The starting design was a helical minibinder of 71 residues, modelled with its first two helices against a bacterial DUF5615 domain-containing protein. All structures and changes in binding described here were predicted rather than measured.

Target sequence: MMRLFLDECLSPRVANELMAEEGYYVVHPRNQGGLGEADHTVLARCIENNLIVVTENARDFRALAARADIHPGMIILPCLGRVQAKALIGAAIAHLGTLGDPSDVMVNKVLEAEADGTLTLYDLPEE

Starting design: QSPDEEAAIRFFMLGRYLRAAGGNAKKYRRVLRYYTRAAKKIENPDVRRRVTERLREHRVVLRELERRAAQ

Backbone model:
Amino acid sequence: MMRLFLDECLSPRVANELMAEEGYYVVHPRNQGGLGEADHTVLARCIENNLIVVTENARDFRALAARADIHPGMIILPCLGRVQAKALIGAAIAHLGTLGDPSDVMVNKVLEAEADGTLTLYDLPEE
Amino acid sequence: QSPDEEAAIRFFMLGRYLRAAGGNAKKYRRVLRYYTRAAKKIENPDVRRRVTERLREHRVVLRELERRAAQ
Repeated sequence: MMRLFLDECLSPRVANELMAEEGYYVVHPRNQGGLGEADHTVLARCIENNLIVVTENARDFRALAARADIHPGMIILPCLGRVQAKALIGAAIAHLGTLGDPSDVMVNKVLEAEADGTLTLYDLPEE
Repeated sequence: QSPDEEAAIRFFMLGRYLRAAGGNAKKYRRVLRYYTRAAKKIENPDVRRRVTERLREHRVVLRELERRAAQ
């Protein structure tokens, strides 16, 4: 079962739809509180609660994850709006499913989506 | 969520992170470093003791990985 944290820049409607349609466990700050928290606090909570971060803010989250001992993974989206964000999340999870159990595949990984639908899965530098 | 439920969720993933380390001693050590710190935050002393014992078992594996990497 997918466990996701959607960053506050993403619509909470996407979170609600993923839960209703796919049965994923999805956290969004507008639903559970925590709006405006620093990114390092957000990532620490996601690590503690086994939540894959879904964000449009690639630079800040990549830098934090590179310094972490572990993380459950992150999905980076282009800034394209609610409908396309939901579609790209679905495509990302389907792609991970072709590689294995998505939660196992994502351990310590980044999956980056581009506007054209291109998906790149990679490790962050350890240093 | 109670502290015990949070600890169970957190430590459920221990095996996955260790497998992802793939026998790499440095990655294995980082996983155990994280969970050792997390175990200190467990309030229930019985749960903390059980988790600490399981981490000790994994540290035996880590020592062997480090020994092989030093050869």

On binder helix 1, Tyr17 lay against target Ile70, His71, Val107 and Asn108 and hydrogen-bonded to the His71 backbone, while Arg16 formed salt bridges with target Asp101 and Asp104. On helix 2, Val31, Tyr34 and Tyr35 gathered around target Ile70, and Arg33 and Arg37 paired with target Asp69.

## Design 1

Arg16Asn/Tyr17Trp/Lys26Gln/Tyr34Arg replaced three of these binder residues, along with Lys26, which grazed target Glu126 and Glu127. Predicted affinity was far lower than at the start, and no reliable binding mode emerged. Lost salt bridges and disrupted aromatic packing may both have contributed.

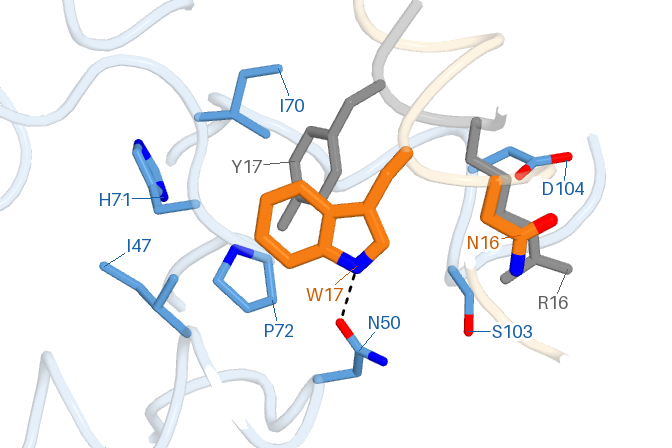
Tyr17Trp and Arg16Asn near target Ile70, His71 and Asp104, with old side chains gray, new ones orange and target residues blue. Dashes in these pictures mark polar contacts in a single prediction; the text follows the consensus of the predictions, so the two can differ.

## Design 2

Arg10Asn/Arg16Val/Tyr17Val/Lys27Arg altered the same helix 1 pair, a light contact with target Glu48, and the lysine paired with target Glu126. The set was predicted to weaken binding greatly, leaving the binder's placement uncertain. Valine lacks the reach and polar groups of arginine and tyrosine, a plausible cause.

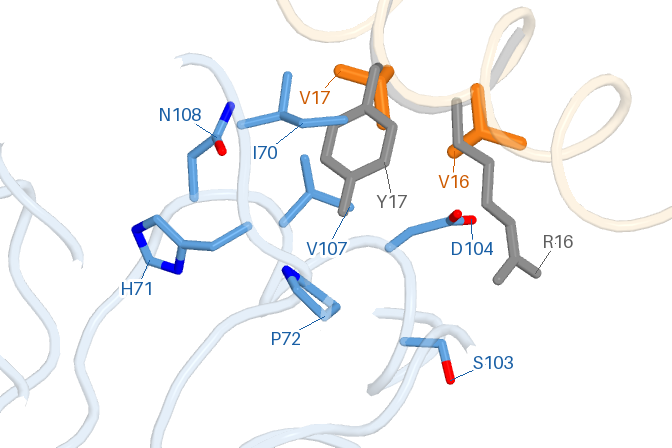
Tyr17Val and Arg16Val, overlaid on the earlier pose near target His71 and Asp104.

## Design 3

Tyr17Gln/Lys26Arg/Arg30Glu changed the tyrosine at target His71, the peripheral lysine and an arginine resting on target Asp69. It was computed to be highly unfavorable, with no dependable pose. Besides the loss of the ring, repulsion between the new glutamate and Asp69 may have mattered.

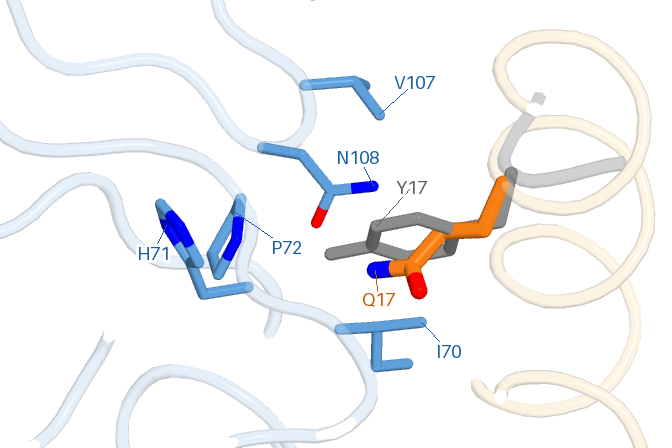
Tyr17Gln, superimposed on the earlier pose beside target Ile70 and His71.

## Design 4

In Met13Gln/Arg29Ala/Tyr35Phe/Asp46Glu, the methionine had touched target Asn50 and the tyrosine target Ile70; the others had no steady partner. Predicted affinity was higher, and all four substitutions were carried forward. Phe35 still met Ile70, suggesting that the hydroxyl was dispensable. Gln13 only brushed Asn50, Lys27 gained a salt bridge to target Asp123, and Arg16 lost one to target Asp101. These mixed changes did not clearly explain the gain.

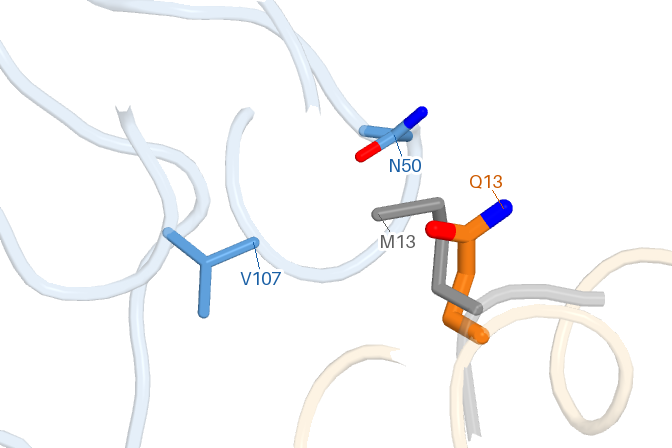
Met13Gln with target Asn50 and Val107.

## Design 5

Asn24Lys/Arg33Tyr replaced a loop residue skimming target Glu127 and an arginine paired with target Asp69. Against design 4, predicted affinity fell sharply, and the interface could not be modelled reliably. Tyrosine cannot preserve the salt bridge, although the loop substitution may also have contributed.

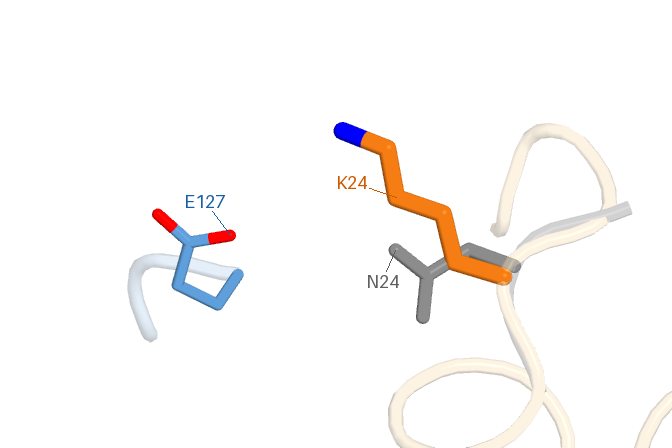
Asn24Lys, overlaid on the earlier pose near target Glu127.

## Design 6

Gln13Ile/Arg16Tyr/Tyr17Gln/Tyr34Trp changed residues facing target Asn50, Asp104, His71 and Ile47, respectively. Together they were computed to be strongly unfavorable. No convincing complex formed, perhaps because aromatic bulk elsewhere could not replace the charge at position 16 and the ring at 17.

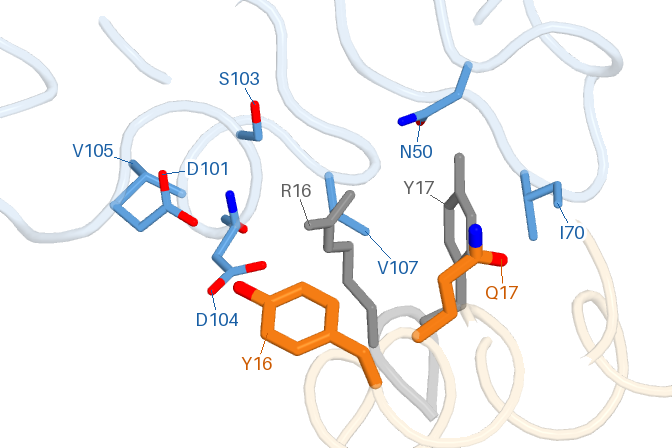
Tyr17Gln and Arg16Tyr, placed on the earlier pose near target Ile70 and Asp104.

## Design 7

Ile9Glu/Lys27Phe exchanged an isoleucine without steady target contact and the lysine paired with target Asp123. This was predicted to strengthen binding and became the best design so far. Phe27 rested against target Asn108 and Glu127, and Arg30 gained a hydrogen bond to the target Asp69 backbone, although Tyr17 lost contact with Asn108. The new interactions may have outweighed the lost salt bridge, but neither substitution was tested alone.

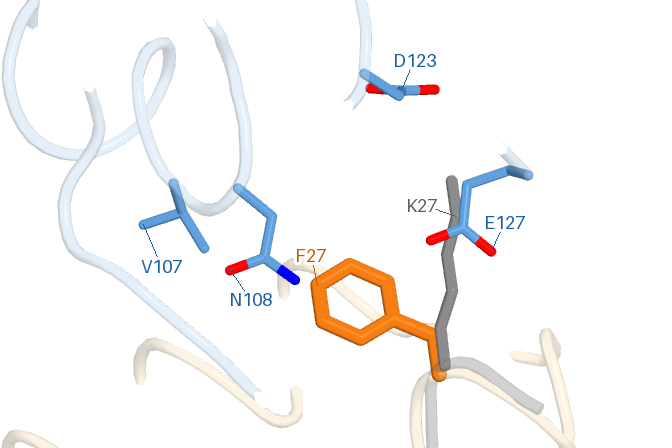
Lys27Phe with target Asn108, Asp123 and Glu127.

## Design 8

Arg16Gln/Tyr17Met/Phe35Ala removed two rings from target Ile70, plus an arginine that now engaged target Asn50, Ser103 and Asp104. Predicted affinity was much lower than for design 7, with no trustworthy pose. Thinner nonpolar cover over Ile70 was one likely cost.

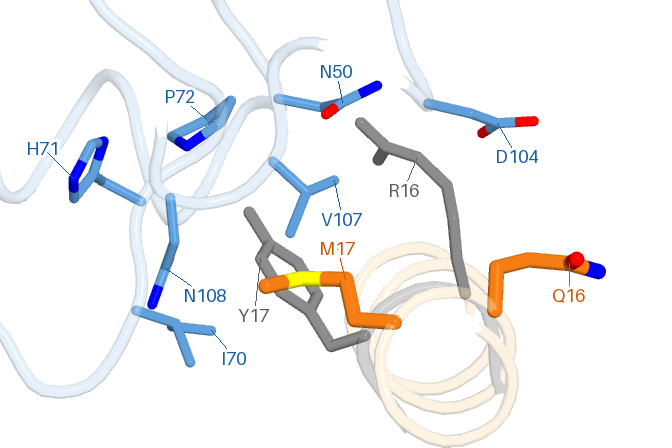
Tyr17Met and Arg16Gln, overlaid on the earlier pose near target Asn50, Ile70 and Asp104.

## Design 9

Tyr17Glu/Val31Ala/Arg33Lys altered two neighbors of target Ile70 and a partner of target Asp69. The combination was predicted to weaken binding severely, and its geometry was unresolved. Lysine retained the charge, so an acid at a largely nonpolar site and a smaller residue 31 seemed likelier causes.

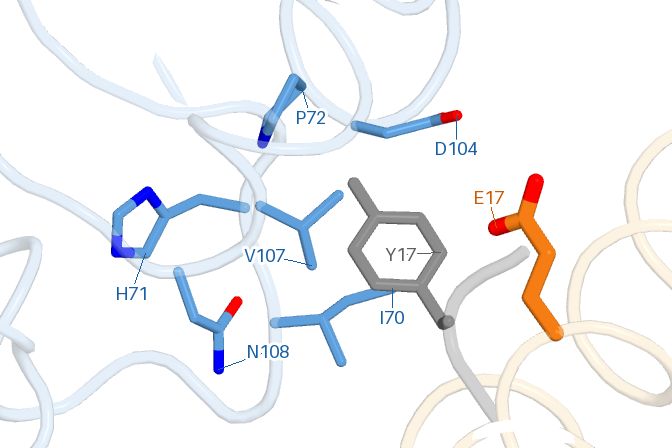
Tyr17Glu, superimposed on the earlier pose beside target Ile70 and Val107.

## Design 10

Tyr17Trp/Ala20Val/Phe27Gln/Arg30Glu changed two residues lying on target Val107 and two reaching target Glu127, the arginine through a salt bridge. The computed effect was very unfavorable, and the binder found no clear placement. Crowding at Val107 and charge repulsion at Glu127 were both possible.

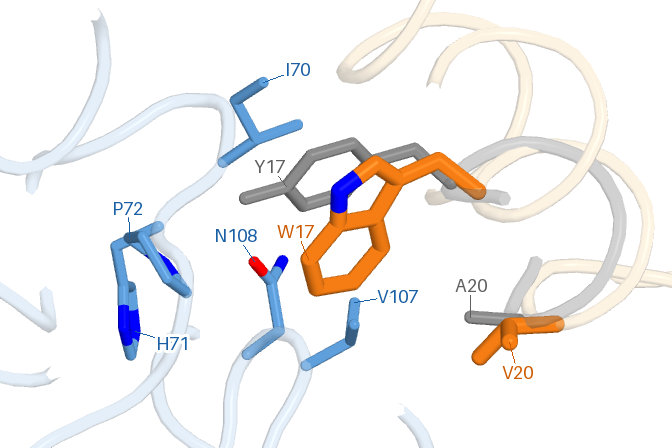
Tyr17Trp and Ala20Val, placed on the earlier pose near target His71 and Val107.

## Design 11

Arg30His/Tyr34Ile replaced the arginine spanning target Asp69, Pro125 and Glu127 and the tyrosine covering target Ile47 and Ile70. Predicted affinity dropped steeply, without a reliable pose. Since Arg16 and Tyr17 were intact, helix 2 apparently mattered too, perhaps through the reach of these side chains.

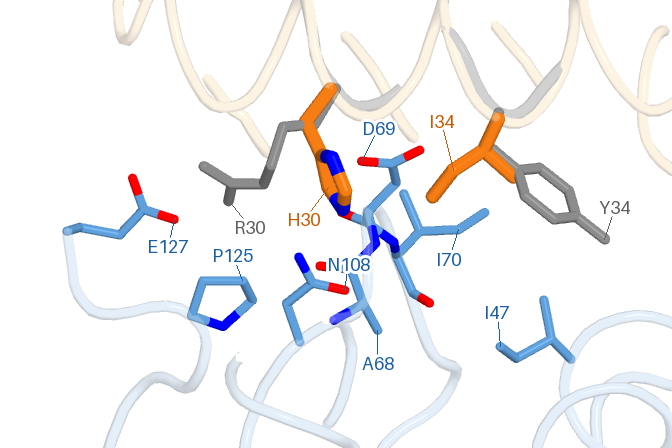
Arg30His and Tyr34Ile, overlaid on the earlier pose near target Ile47, Asp69 and Ile70.

## Design 12

Arg16Tyr/Tyr17Met/Phe35Gln revisited the arginine at target Asp104 and two rings on target Ile70. Binding was predicted to be far weaker, and no credible interface was obtained. As in design 8, losing charge and aromatic packing together offered an explanation.

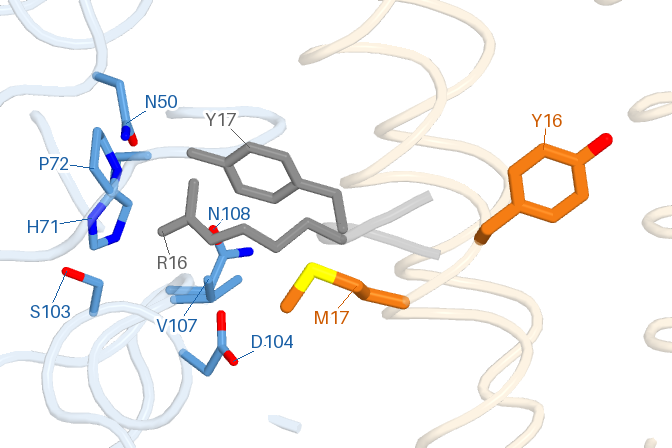
Tyr17Met and Arg16Tyr, superimposed on the earlier pose near target His71 and Asp104.

## Design 13

In Ala7Leu/Gln13His/Val31Thr/Lys40Ala, the glutamine had brushed target Asn50 and the valine had rested on target Ile70; the others lacked steady contacts. Predicted affinity was far lower. His13 settled against Asn50 and Tyr17 regained target Asn108, but Thr31 scarcely reached Ile70 and Arg30 lost its salt bridge to target Glu127. A polar hydroxyl may have suited the Ile70 patch poorly.

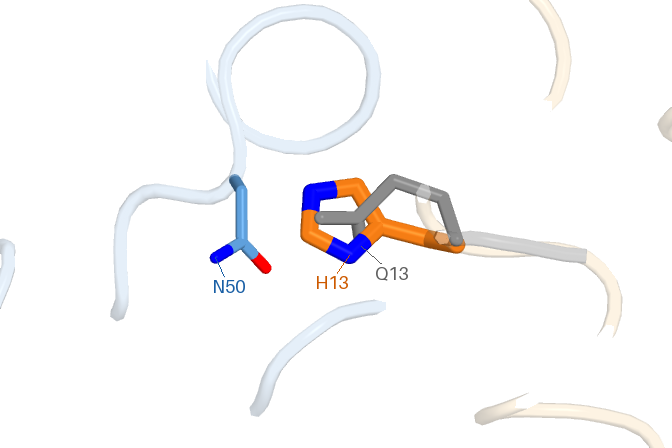
Gln13His beside target Asn50.

## Design 14

Phe12Tyr/Phe27Ala/Asn44Asp removed the ring lying on target Asn108 and Glu127 and changed two residues without steady partners. The set was computed to be favorable, succeeding design 7 as the best design so far. None of the new residues touched the target consistently, and Arg30 lost its hydrogen bond to the target Asp69 backbone. The contacts did not account for the improvement, but the ring at position 27 was evidently dispensable.

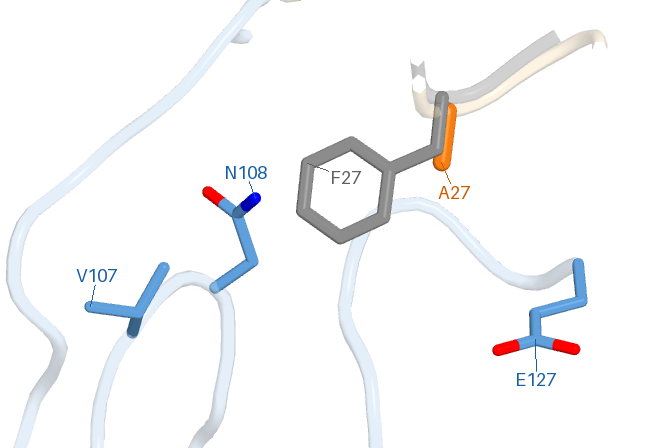
Phe27Ala with target Val107, Asn108 and Glu127.

## Design 15

Asn24Thr/Arg37Leu replaced an asparagine now hydrogen-bonded to target Glu127 and an arginine paired with target Asp69. Relative to design 14, it was predicted to weaken binding greatly, and the pose became uncertain. As in design 5, losing a charge beside Asp69 could have been responsible, as could changing the loop.

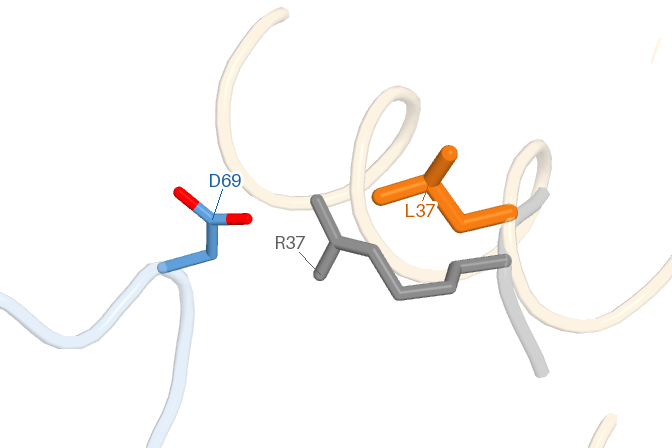
Arg37Leu beside target Asp69.

## Design 16

Ala7Leu/Gln13Arg/Ala29Arg changed the glutamine grazing target Asn50 and two alanines without lasting contacts. Predicted affinity was lower. Yet Arg13 hydrogen-bonded to the target Ile47 backbone, and Arg16 added packing against target Ser103 and Val107, so the contacts left the decline unexplained. Ala7Leu was shared with design 13 but never isolated.

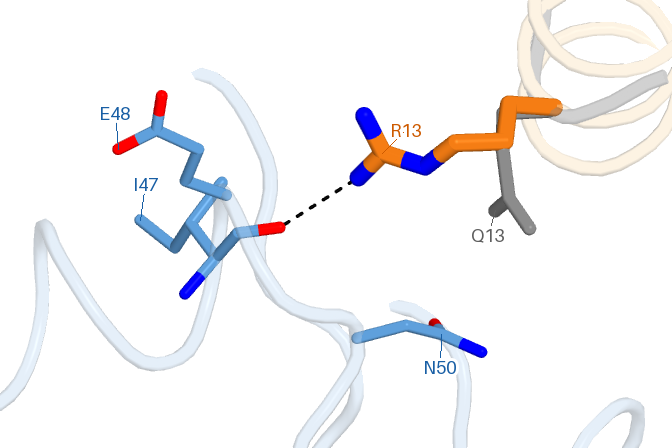
Gln13Arg with target Ile47, Glu48 and Asn50.

## Design 17

Tyr17Gln/Asn24Asp/Arg33Glu/Arg37Gln altered the hydrogen-bonding partners of target His71 and Glu127 and the arginines salt-bridged to target Asp69. It was computed to be highly unfavorable, with no well-defined complex. New acids facing target acids probably compounded the loss of the tyrosine.

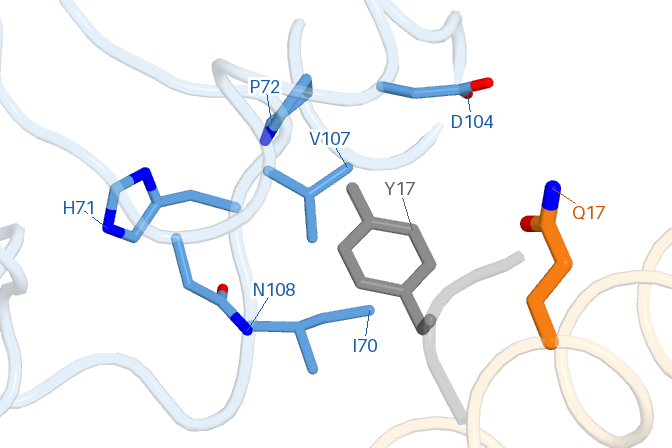
Tyr17Gln, overlaid on the earlier pose near target Ile70, His71 and Val107.

## The resulting design and the target's preferences

Design 14 was the best overall, with predicted affinity far higher than at the start. It carried Ile9Glu/Phe12Tyr/Met13Gln/Lys27Ala/Arg29Ala/Tyr35Phe/Asn44Asp/Asp46Glu.

Final sequence: QSPDEEAAERFYQLGRYLRAAGGNAKAYARVLRYFTRAAKKIEDPEVRRRVTERLREHRVVLRELERRAAQ

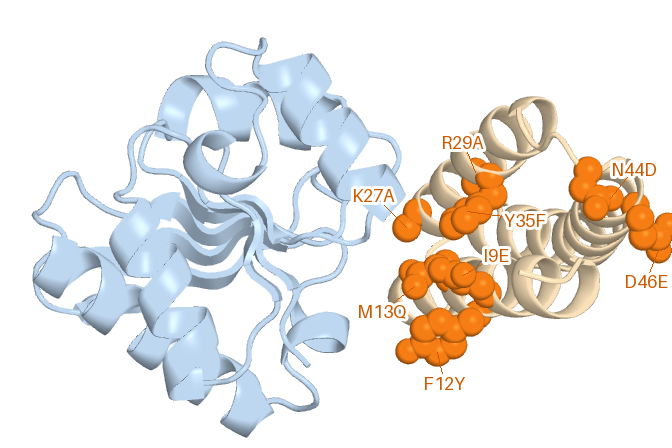
The final complex, with the target pale blue, the binder pale orange and side chains that differ from the start as orange spheres.

The predictions favored preserving the central interface while varying its surroundings, although substitutions always came in groups and individual roles remain inferences. On helix 1, they favored tyrosine at position 17, combining packing on target Ile70 and Val107 with a hydrogen bond to the target His71 backbone; every design replacing it fared far worse. Beside it, they kept arginine at 16 for target Asn50, Ser103 and Asp104, and a small alanine at 20 against Val107.

In the loop, they favored Asn24 as a hydrogen-bond donor to target Glu127. On helix 2, they favored the hydrophobic surfaces of Val31, Tyr34 and Phe35 around target Ile70, and arginines at 30, 33 and 37 around target Asp69. They argued against shrinking the residues around Ile70 or making them more polar, against removing those arginines or reversing their charge, and against assuming that extra peripheral contacts improve a design.